# Substitutions in a minibinder against a MarR family regulator

The target is a DNA-binding MarR family transcriptional regulator from Actinomycetes.

Target sequence: MSRVARKDPAEQRPEPLTPDEEAVVRSLSRVIYALPRAIDADMLREQRMSLVEFLALVSLSEAPDRQLRMSELAASVEMSLSGMTRLATRLETQGLIRRIRSEEDARGLNARLTNAGLARLQEAWPSNLASVRRHFLDHLTELDLRKLAAALQNVAT

Starting binder sequence: SNEAAIELAFVLALNKAARMGGDIEAVYKKYIRLLKENGVDTPESVAFLKMVYEDKKAEVEAQ

The predicted pose of the binder on its target:
């Protein structure tokens, strides 16, 4: 037999964010909005390569045989298949990838990183790293990065 | 105050809609309405949502 009566709705409401919690959540929104835009701007200026193009090449470089199904590539950068098809057309026109018929699905296409694409990725990598340092890591110098990384690792799980 | 939480949810929903080819204007209007319904449609929060939306719209149109 339950001894606990249901509390009224006001007592069941989640506690409001504390001022510090609110500051963290608000700052997170600004980071999610601004950080990718800042990195993308640096990459376009220095490498004539968008951030999403860079990340697509990274995903291919890390994949077995340097290729992924078009649907998997789209998922890796959180893009629709139609959006990825347009991006892949641009990368293929530049010779950085090739679209080939999938061995597993004759009606599907895979994207494969070319040697030129790998070389282009390697050329662009320092600009991406420098941009991540400038816009993000350099602002964290007074924090314990090991503790921060451990905490963040649990946030999305 | 749930203003900060609504702003975060908006940024995430807008980014997802843009990447998936969805209706970003509908997401924007929905979250402006959520601010008003919760009484947290401050000039700052409204300006933030508008800025984020307009920049995303420009990005999508340039593709």
């Amino acid at each position: 037999m339950s001894r606990v009566a249901r509390k009224d709705p006001a007592e069941q409401r989640p506690e409001p964010l504390t001022p510090d919690e609110e500051a963290v959540v608000r700052s997170l929104s600004r980071v999610i909005y601004a950080l990718p835009r800042a990195i993308d701007a640096d990459m376009l200026r220095e490498q004539r390569m968008s951030l999403v193009e860079f990340l697509a090449l990274v995903s291919l470089s890390e994949a077995p045989d340097r290729q992924l199904r078009m649907s998997e590539l789209a998922a890796s950068v959180e893009m629709s298949l139609s959006g990825m098809t347009r991006l892949a057309t641009r990368l293929e026109t530049q010779g950085l990838i090739r679209r080939i018929r999938s061995e597993e699905d004759a009606r599907g296409l895979n994207a494969r990183l070319t040697n030129a694409g790998l070389a282009r990725l390697q050329e662009a990598w320092p600009s991406n790293l420098a941009s991540v340092r400038r816009h993000f890591l350099d602002h964290l110098t007074e924090l314990d990065l090991r503790k921060l990384a451990a905490a963040l690792q649990n946030v999305a799980t | 105050s749930n203003e900060a939480a609504i702003e975060l949810a908006f940024v995430l929903a807008l980014n997802k809609a843009a990447r998936m080819g969805g209706d970003i204007e509908a997401v924007y209007k929905k979250y402006i309405r959520l601010l008003k319904e919760n009484g947290v449609d401050t000039p700052e929060s409204v300006a933030f949502l508008k800025m984020v939306y307009e920049d995303k719209k420009a990005e999508v149109e340039a593709q």

All structures and binding effects below are computed, not measured.

## Mutant 1: E59D

Once E59D is made, the binder is predicted to grip the target more tightly than the starting design does. In binder helix 3, Asp59 keeps the salt bridge that Glu59 makes with target Arg37, and binder Glu3 now also rests against target Arg26. The shorter side chain may hold the same charge in place with less flexibility. This mutant becomes the template, the design on which further substitutions are made and judged.

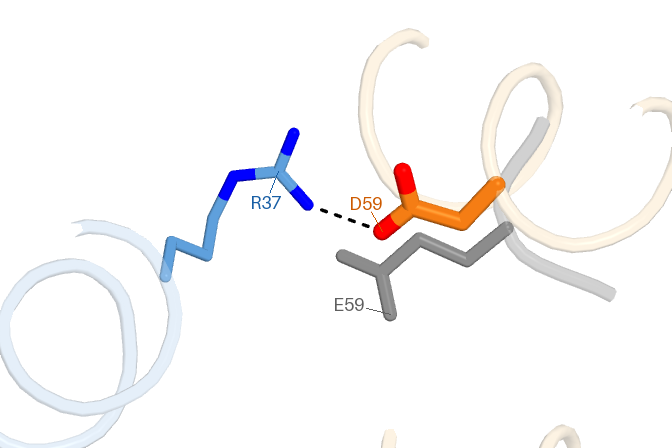
E59D beside target Arg37, with the old side chain in gray, the new one in orange and target residues in blue. Throughout, dashed lines are the polar contacts of just the one model drawn; only those that persist from model to model count as bonds in the text.

## Mutant 2: R19K

For R19K, the predicted verdict is inconsequential. Lys19 in binder helix 1 lies against target loop residue Glu78, as Arg19 does. Both side chains are long and positive, which probably makes either a suitable neighbor for this acidic residue. The template keeps Arg19.

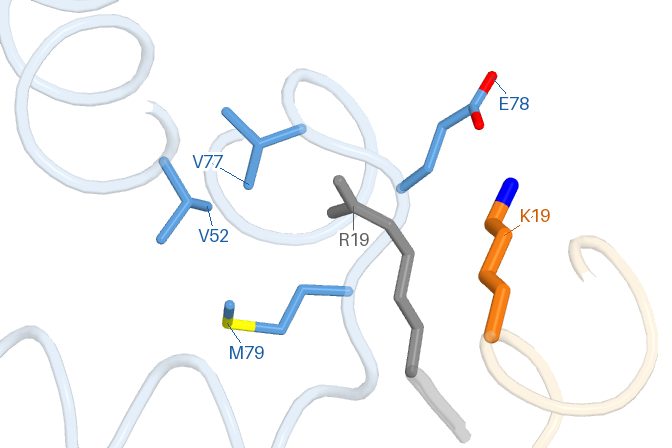
R19K with target Val52, Val77, Glu78 and Met79.

## Mutant 3: M20N and V52I

Bottom line on M20N with V52I: much poorer predicted binding. In the template, Met20 in binder helix 1 has no lasting target contact, while Val52 in helix 3 sits against target Tyr33. The mutant cannot be placed reliably on the target, so its contacts offer no explanation. Isoleucine adds bulk and asparagine tends to weaken helices, but either could be responsible. Neither is kept.

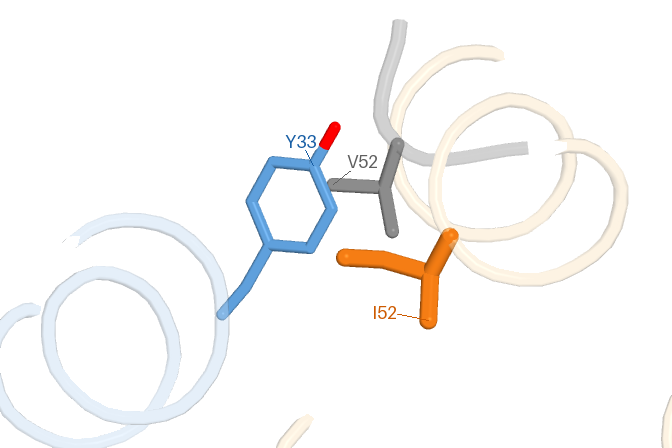
V52I beside target Tyr33.

## Mutant 4: A47K and M51Q

With A47K and M51Q in place, the binder is expected to hold the target more tightly than the template does. Both lie in binder helix 3. Position 47 makes no consistent target contact before or after, and Gln51 only grazes target Tyr33, which Met51 leans on. Binder Glu3 also stops resting against target Arg26. These contacts do not explain the gain, though more polar side chains might suit partly exposed sites. Both substitutions enter the template.

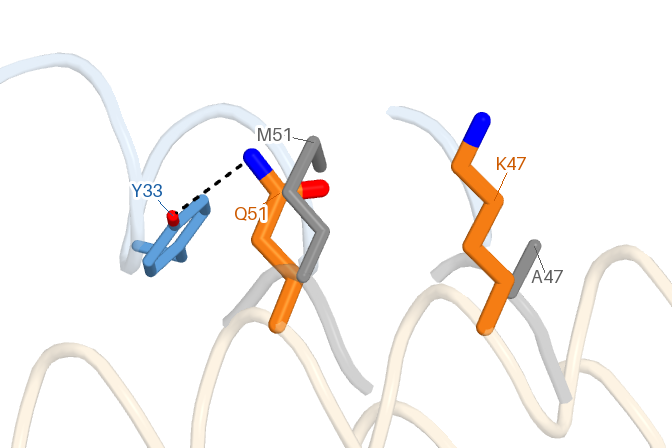
M51Q and A47K with target Tyr33.

## Mutant 5: A4K and D59R

The computed verdict on A4K with D59R is strongly detrimental. In the template, Ala4 in binder helix 1 fits against target Val25 and Arg26, and binder Asp59 pairs with target Arg37. No dependable binding arrangement emerges for the mutant. Each substitution puts a long, positive side chain where the template meets a target arginine, so repulsion or crowding at either site is plausible. The template is unchanged.

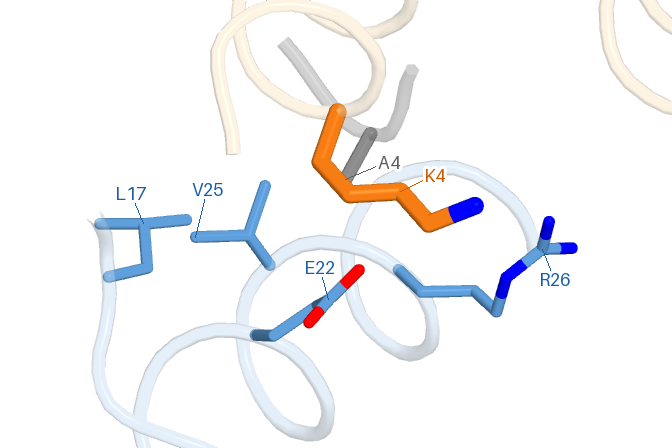
A4K with target Leu17, Glu22, Val25 and Arg26.

## Mutant 6: A5T and A9S

Bottom line on A5T with A9S: improved predicted binding. Both add a hydroxyl group to binder helix 1. Ala5 brushes target Val25, and the larger Thr5 brushes Leu17 as well; position 9 has no regular target contact in either form. Binder Phe48 also gains contact with target Tyr33. A small shift in how the binder sits may account for the benefit, but neither substitution can be credited alone. Both join the template.

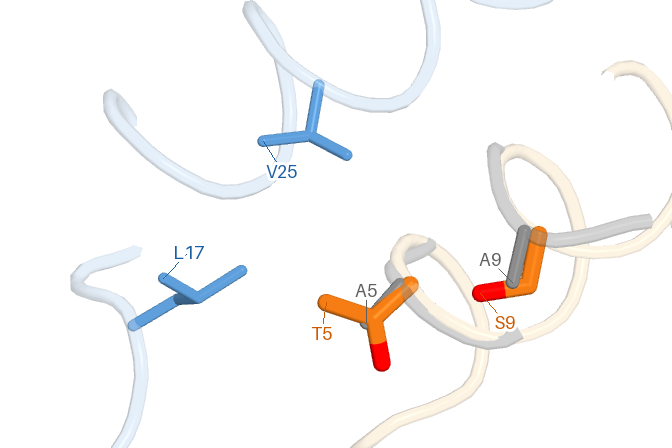
A5T and A9S with target Leu17 and Val25.

## Mutant 7: E7L

Once E7L is made, the modelled grip on the target is looser than the template's. Glu7 in binder helix 1 forms salt bridges with target Arg26 and Arg30, whereas Leu7 merely lies against Arg26. Binder Phe48 also loses target Tyr33. Leucine can cover the hydrocarbon part of an arginine but cannot balance its charge, the likely reason for the decline. Glu7 stays.

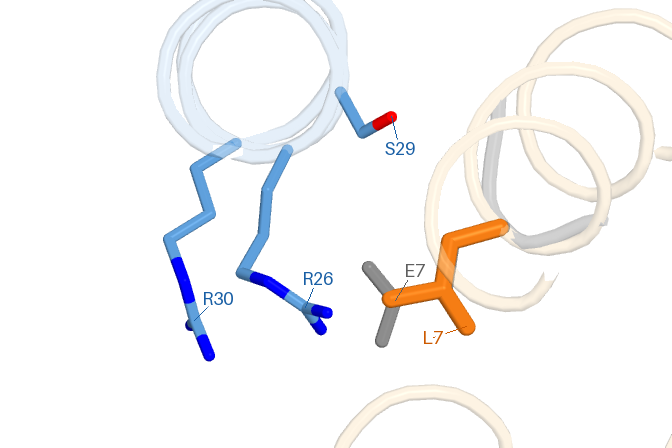
E7L with target Arg26, Ser29 and Arg30.

## Mutant 8: S45N and V52A

For S45N with V52A, the predicted verdict is strongly detrimental. In binder helix 3, position 45 only skims target Arg26 before and after, and Ala52 still touches target Tyr33. Elsewhere, binder Arg19 loses target Met79 and binder Phe48 loses target Ser29. Trimming valine to alanine may leave too little support under the tyrosine ring and let the binder shift, although Asn45 could contribute. Both are discarded.

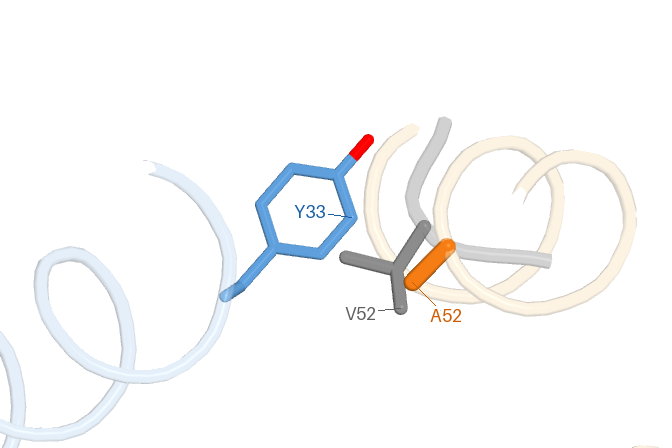
V52A beside target Tyr33.

## Mutant 9: R19H and V52I

Bottom line on R19H with V52I: binding is predicted to be far poorer. Binder His19 keeps target Glu78 and makes a backbone-to-backbone hydrogen bond with Ser80, but gives up Met79. Binder Ile52 still meets target Tyr33, while binder Phe48 loses that ring and binder Leu12 settles against target Ile32.

Histidine is shorter than arginine and mostly neutral, which may suit this loop less well. V52I also appears in mutant 3, casting suspicion on its extra bulk, but it is not tested alone. Neither substitution is retained.

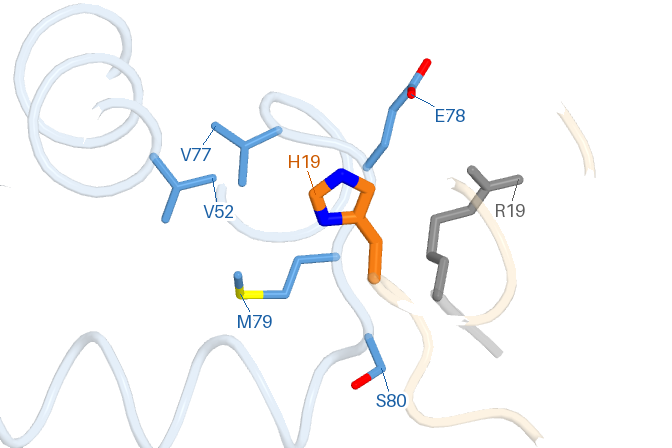
R19H with target Val52, Val77, Glu78, Met79 and Ser80.

## Mutant 10: F48W

With F48W in place, the binder is expected to hold the target more loosely than the template does. Trp48 in binder helix 3 touches target Ser29, Arg30 and Tyr33, just as Phe48 does, so the contacts leave the loss unexplained. The larger ring system may fit this stretch of target helix less comfortably. The template keeps Phe48.

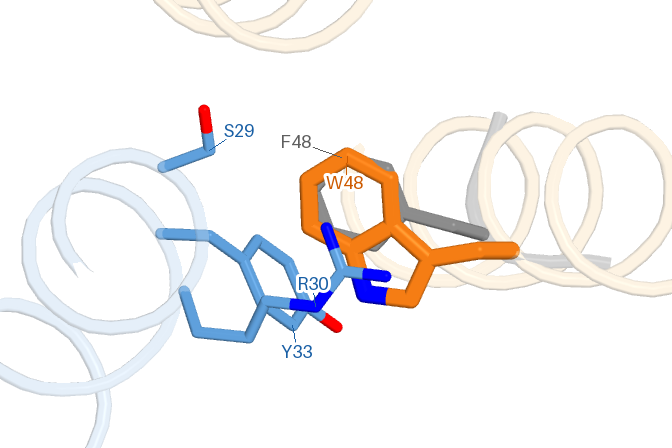
F48W with target Ser29, Arg30 and Tyr33.

## Mutant 11: Q51V and V52Y

The computed verdict on Q51V with V52Y is strongly detrimental. Binder positions 51 and 52 both contact target Tyr33 before and after. Binder Glu44 gains a salt bridge with target Arg30 and the backbone of binder Gln63 hydrogen-bonds to target Arg86, but binder Arg19 loses target Met79. These distant changes suggest that the binder shifts, perhaps to accommodate bulky Tyr52, though Val51 may share the blame. The template stands.

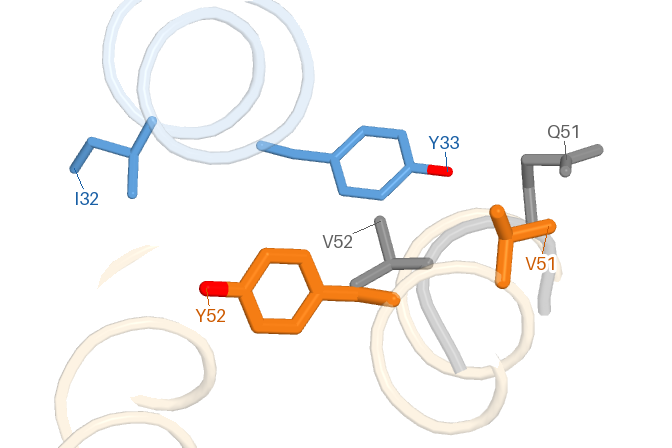
V52Y and Q51V with target Ile32 and Tyr33.

## Mutant 12: A4G and E44R

Bottom line on A4G with E44R: much poorer predicted binding. Binder Ala4 nestles against target Glu22, Val25 and Arg26, whereas Gly4 offers only a backbone hydrogen bond to Glu22. In binder helix 3, Glu44 scarcely reaches target Arg26, but Arg44 presses against it, bringing positive charges together. Binder Glu3 moves against Arg26 too, and binder Glu7 loses its salt bridge with target Arg30. The missing methyl group and the repulsion could both hurt. Neither substitution is kept.

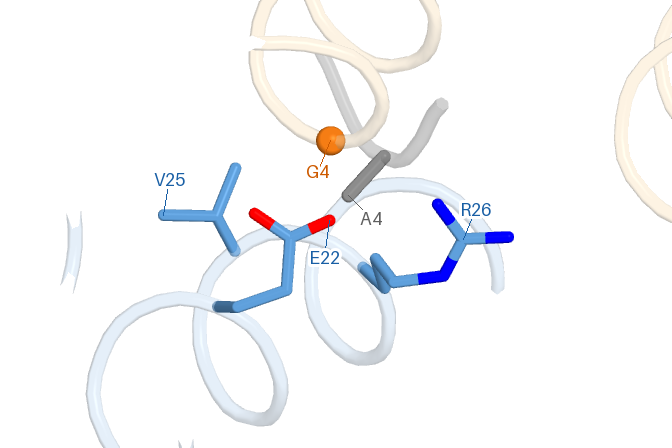
A4G with target Glu22, Val25 and Arg26.

## Mutant 13: E7M

Once E7M is made, the binder is predicted to grip the target far more loosely than the template does. Binder Met7 lies along target Arg26, and the salt bridges to Arg26 and Arg30 are gone. Binder Leu8 gains contact with target Ser29 and the backbone of binder Gln63 bonds to target Arg86, apparently without compensating. As with leucine, lost charge pairing is the likely cause, though it does not explain why methionine costs more. Glu7 stays.

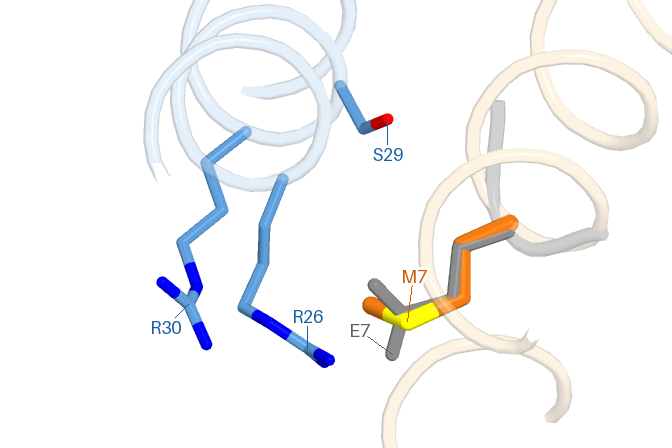
E7M with target Arg26, Ser29 and Arg30.

## Mutant 14: E3D and E7R

For E3D with E7R, the predicted verdict is strongly detrimental. In binder helix 1, Asp3 keeps the salt bridge with target Arg26 and avoids the close approach of Glu3 to negative target Glu22. Binder Arg7, however, replaces the salt bridges of Glu7 with a like charge near Arg26. Target Tyr33 gains binder Val11 but loses Phe48, and binder Arg19 adds a backbone hydrogen bond to target Ser80. Given the other position 7 mutants, charge reversal is the likelier culprit. Both are dropped.

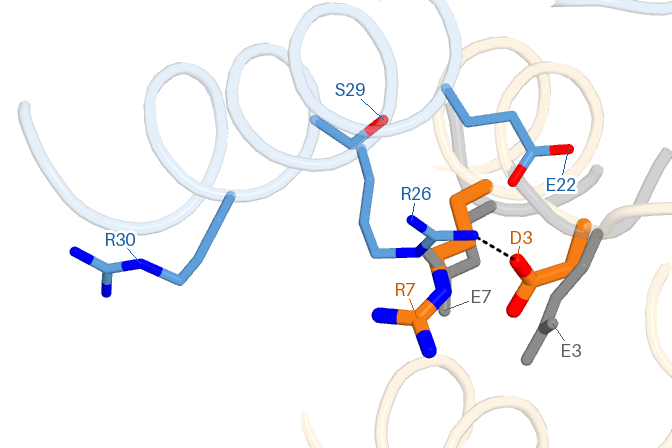
E7R and E3D with target Glu22, Arg26, Ser29 and Arg30.

## Mutant 15: E7Q and Q63E

Bottom line on E7Q with Q63E: poorer predicted binding. Binder Gln7 resembles glutamate in shape but is neutral, and a hydrogen bond to target Arg26 replaces the salt bridges. At the binder's C-terminus, Gln63 hydrogen-bonds to target Arg86, while Glu63 finds no stable partner despite its complementary charge. Binder Phe48 also loses target Tyr33. The result fits a need for negative charge at position 7, though Q63E may contribute. The template is unchanged.

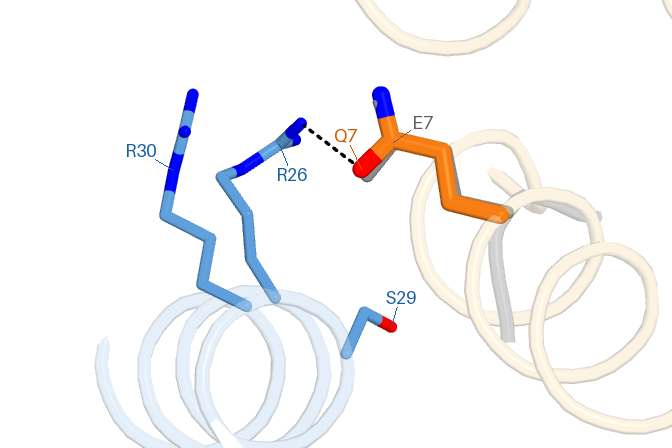
E7Q with target Arg26, Ser29 and Arg30.

## Mutant 16: L12F and R19M

With L12F and R19M in place, the expected grip is looser than the template's. In binder helix 1, Phe12 rests on target Ile32, which Leu12 only grazes, and Met19 keeps target Glu78 and Met79. Binder Glu3 and Leu8 gain contact with target Arg26 and Ser29, respectively, and binder Glu44 forms a salt bridge with Arg26. The added contacts do not explain the decline; lost positive charge near Glu78 or crowding by Phe12 might. Neither is carried forward.

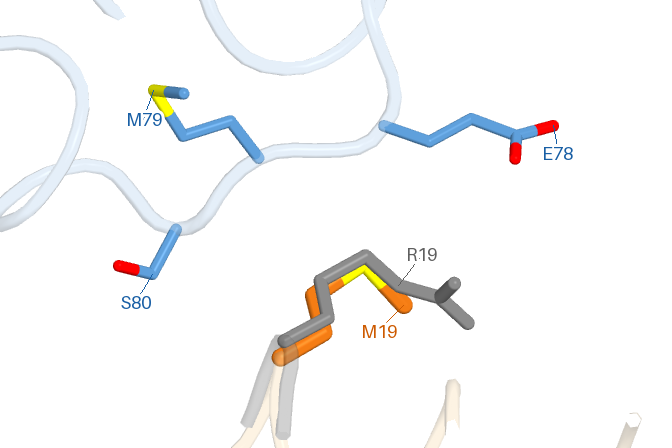
R19M with target Glu78, Met79 and Ser80.

## Mutant 17: E3W

The computed verdict on E3W is detrimental. Binder Glu3 pairs with target Arg26 but sits near the like charge of Glu22. Trp3 lies against both and hydrogen-bonds to Glu22, giving up the salt bridge. Binder Glu44 picks up a salt bridge with Arg26, while binder Phe48 loses target Tyr33. A small acidic side chain seems to suit this site better than a bulky ring, even with Glu22 nearby. Glu3 stays.

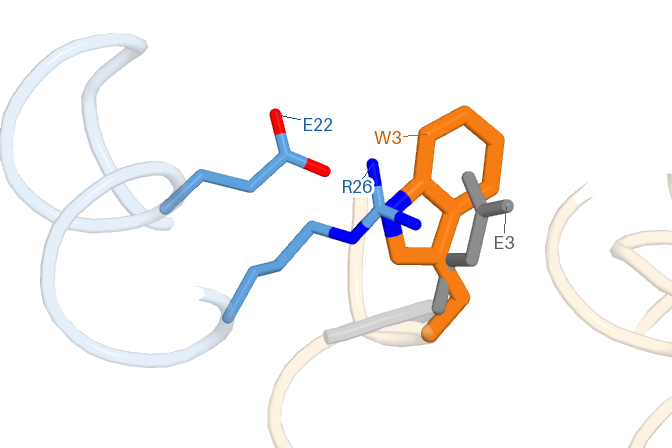
E3W with target Glu22 and Arg26.

## The final design

The best design overall is mutant 6, which carries A5T, A9S, A47K, M51Q and E59D. It is predicted to bind far better than the starting design, and its interface is modelled with confidence.

Final binder sequence: SNEATIELSFVLALNKAARMGGDIEAVYKKYIRLLKENGVDTPESVKFLKQVYEDKKADVEAQ

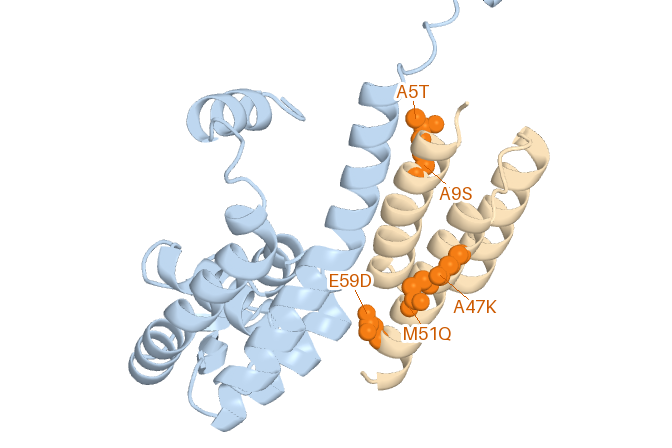
The whole final complex, with the target in pale blue, the binder in pale orange and side chains that differ from the start as orange spheres.

## What this target wants from a binder

The predictions favor acidic side chains facing the target's helical arginines. Binder Glu7, paired with target Arg26 and Arg30, is the clearest case, since every mutant replacing it fares worse. Binder Glu3 also serves Arg26, while Asp55 and Asp59 serve Arg37. Aspartate is preferred to glutamate at position 59.

Alongside these charges, the models favor a close fit without extra bulk. In helix 1, binder Ala4 and Leu8 cover target Val25, and Val11 meets target Ile32. In helix 3, binder Phe48, Gln51, Val52 and Asp55 surround target Tyr33. Phenylalanine is preferred to tryptophan at 48, and small Ala4 and medium-sized Val52 look worth keeping, although they are only changed in double mutants. Leu8, Val11 and Asp55 are never varied.

Binder position 19 appears to suit arginine or lysine beside target Glu78, and Gln63 supplies a hydrogen bond to target Arg86. Polar side chains at the margins, Thr5 with Ser9 and Lys47 with Gln51, are favored as pairs.

The predictions argue against removing the charge at position 7, placing positive side chains near the target's arginines, and adding large rings merely to gain contact.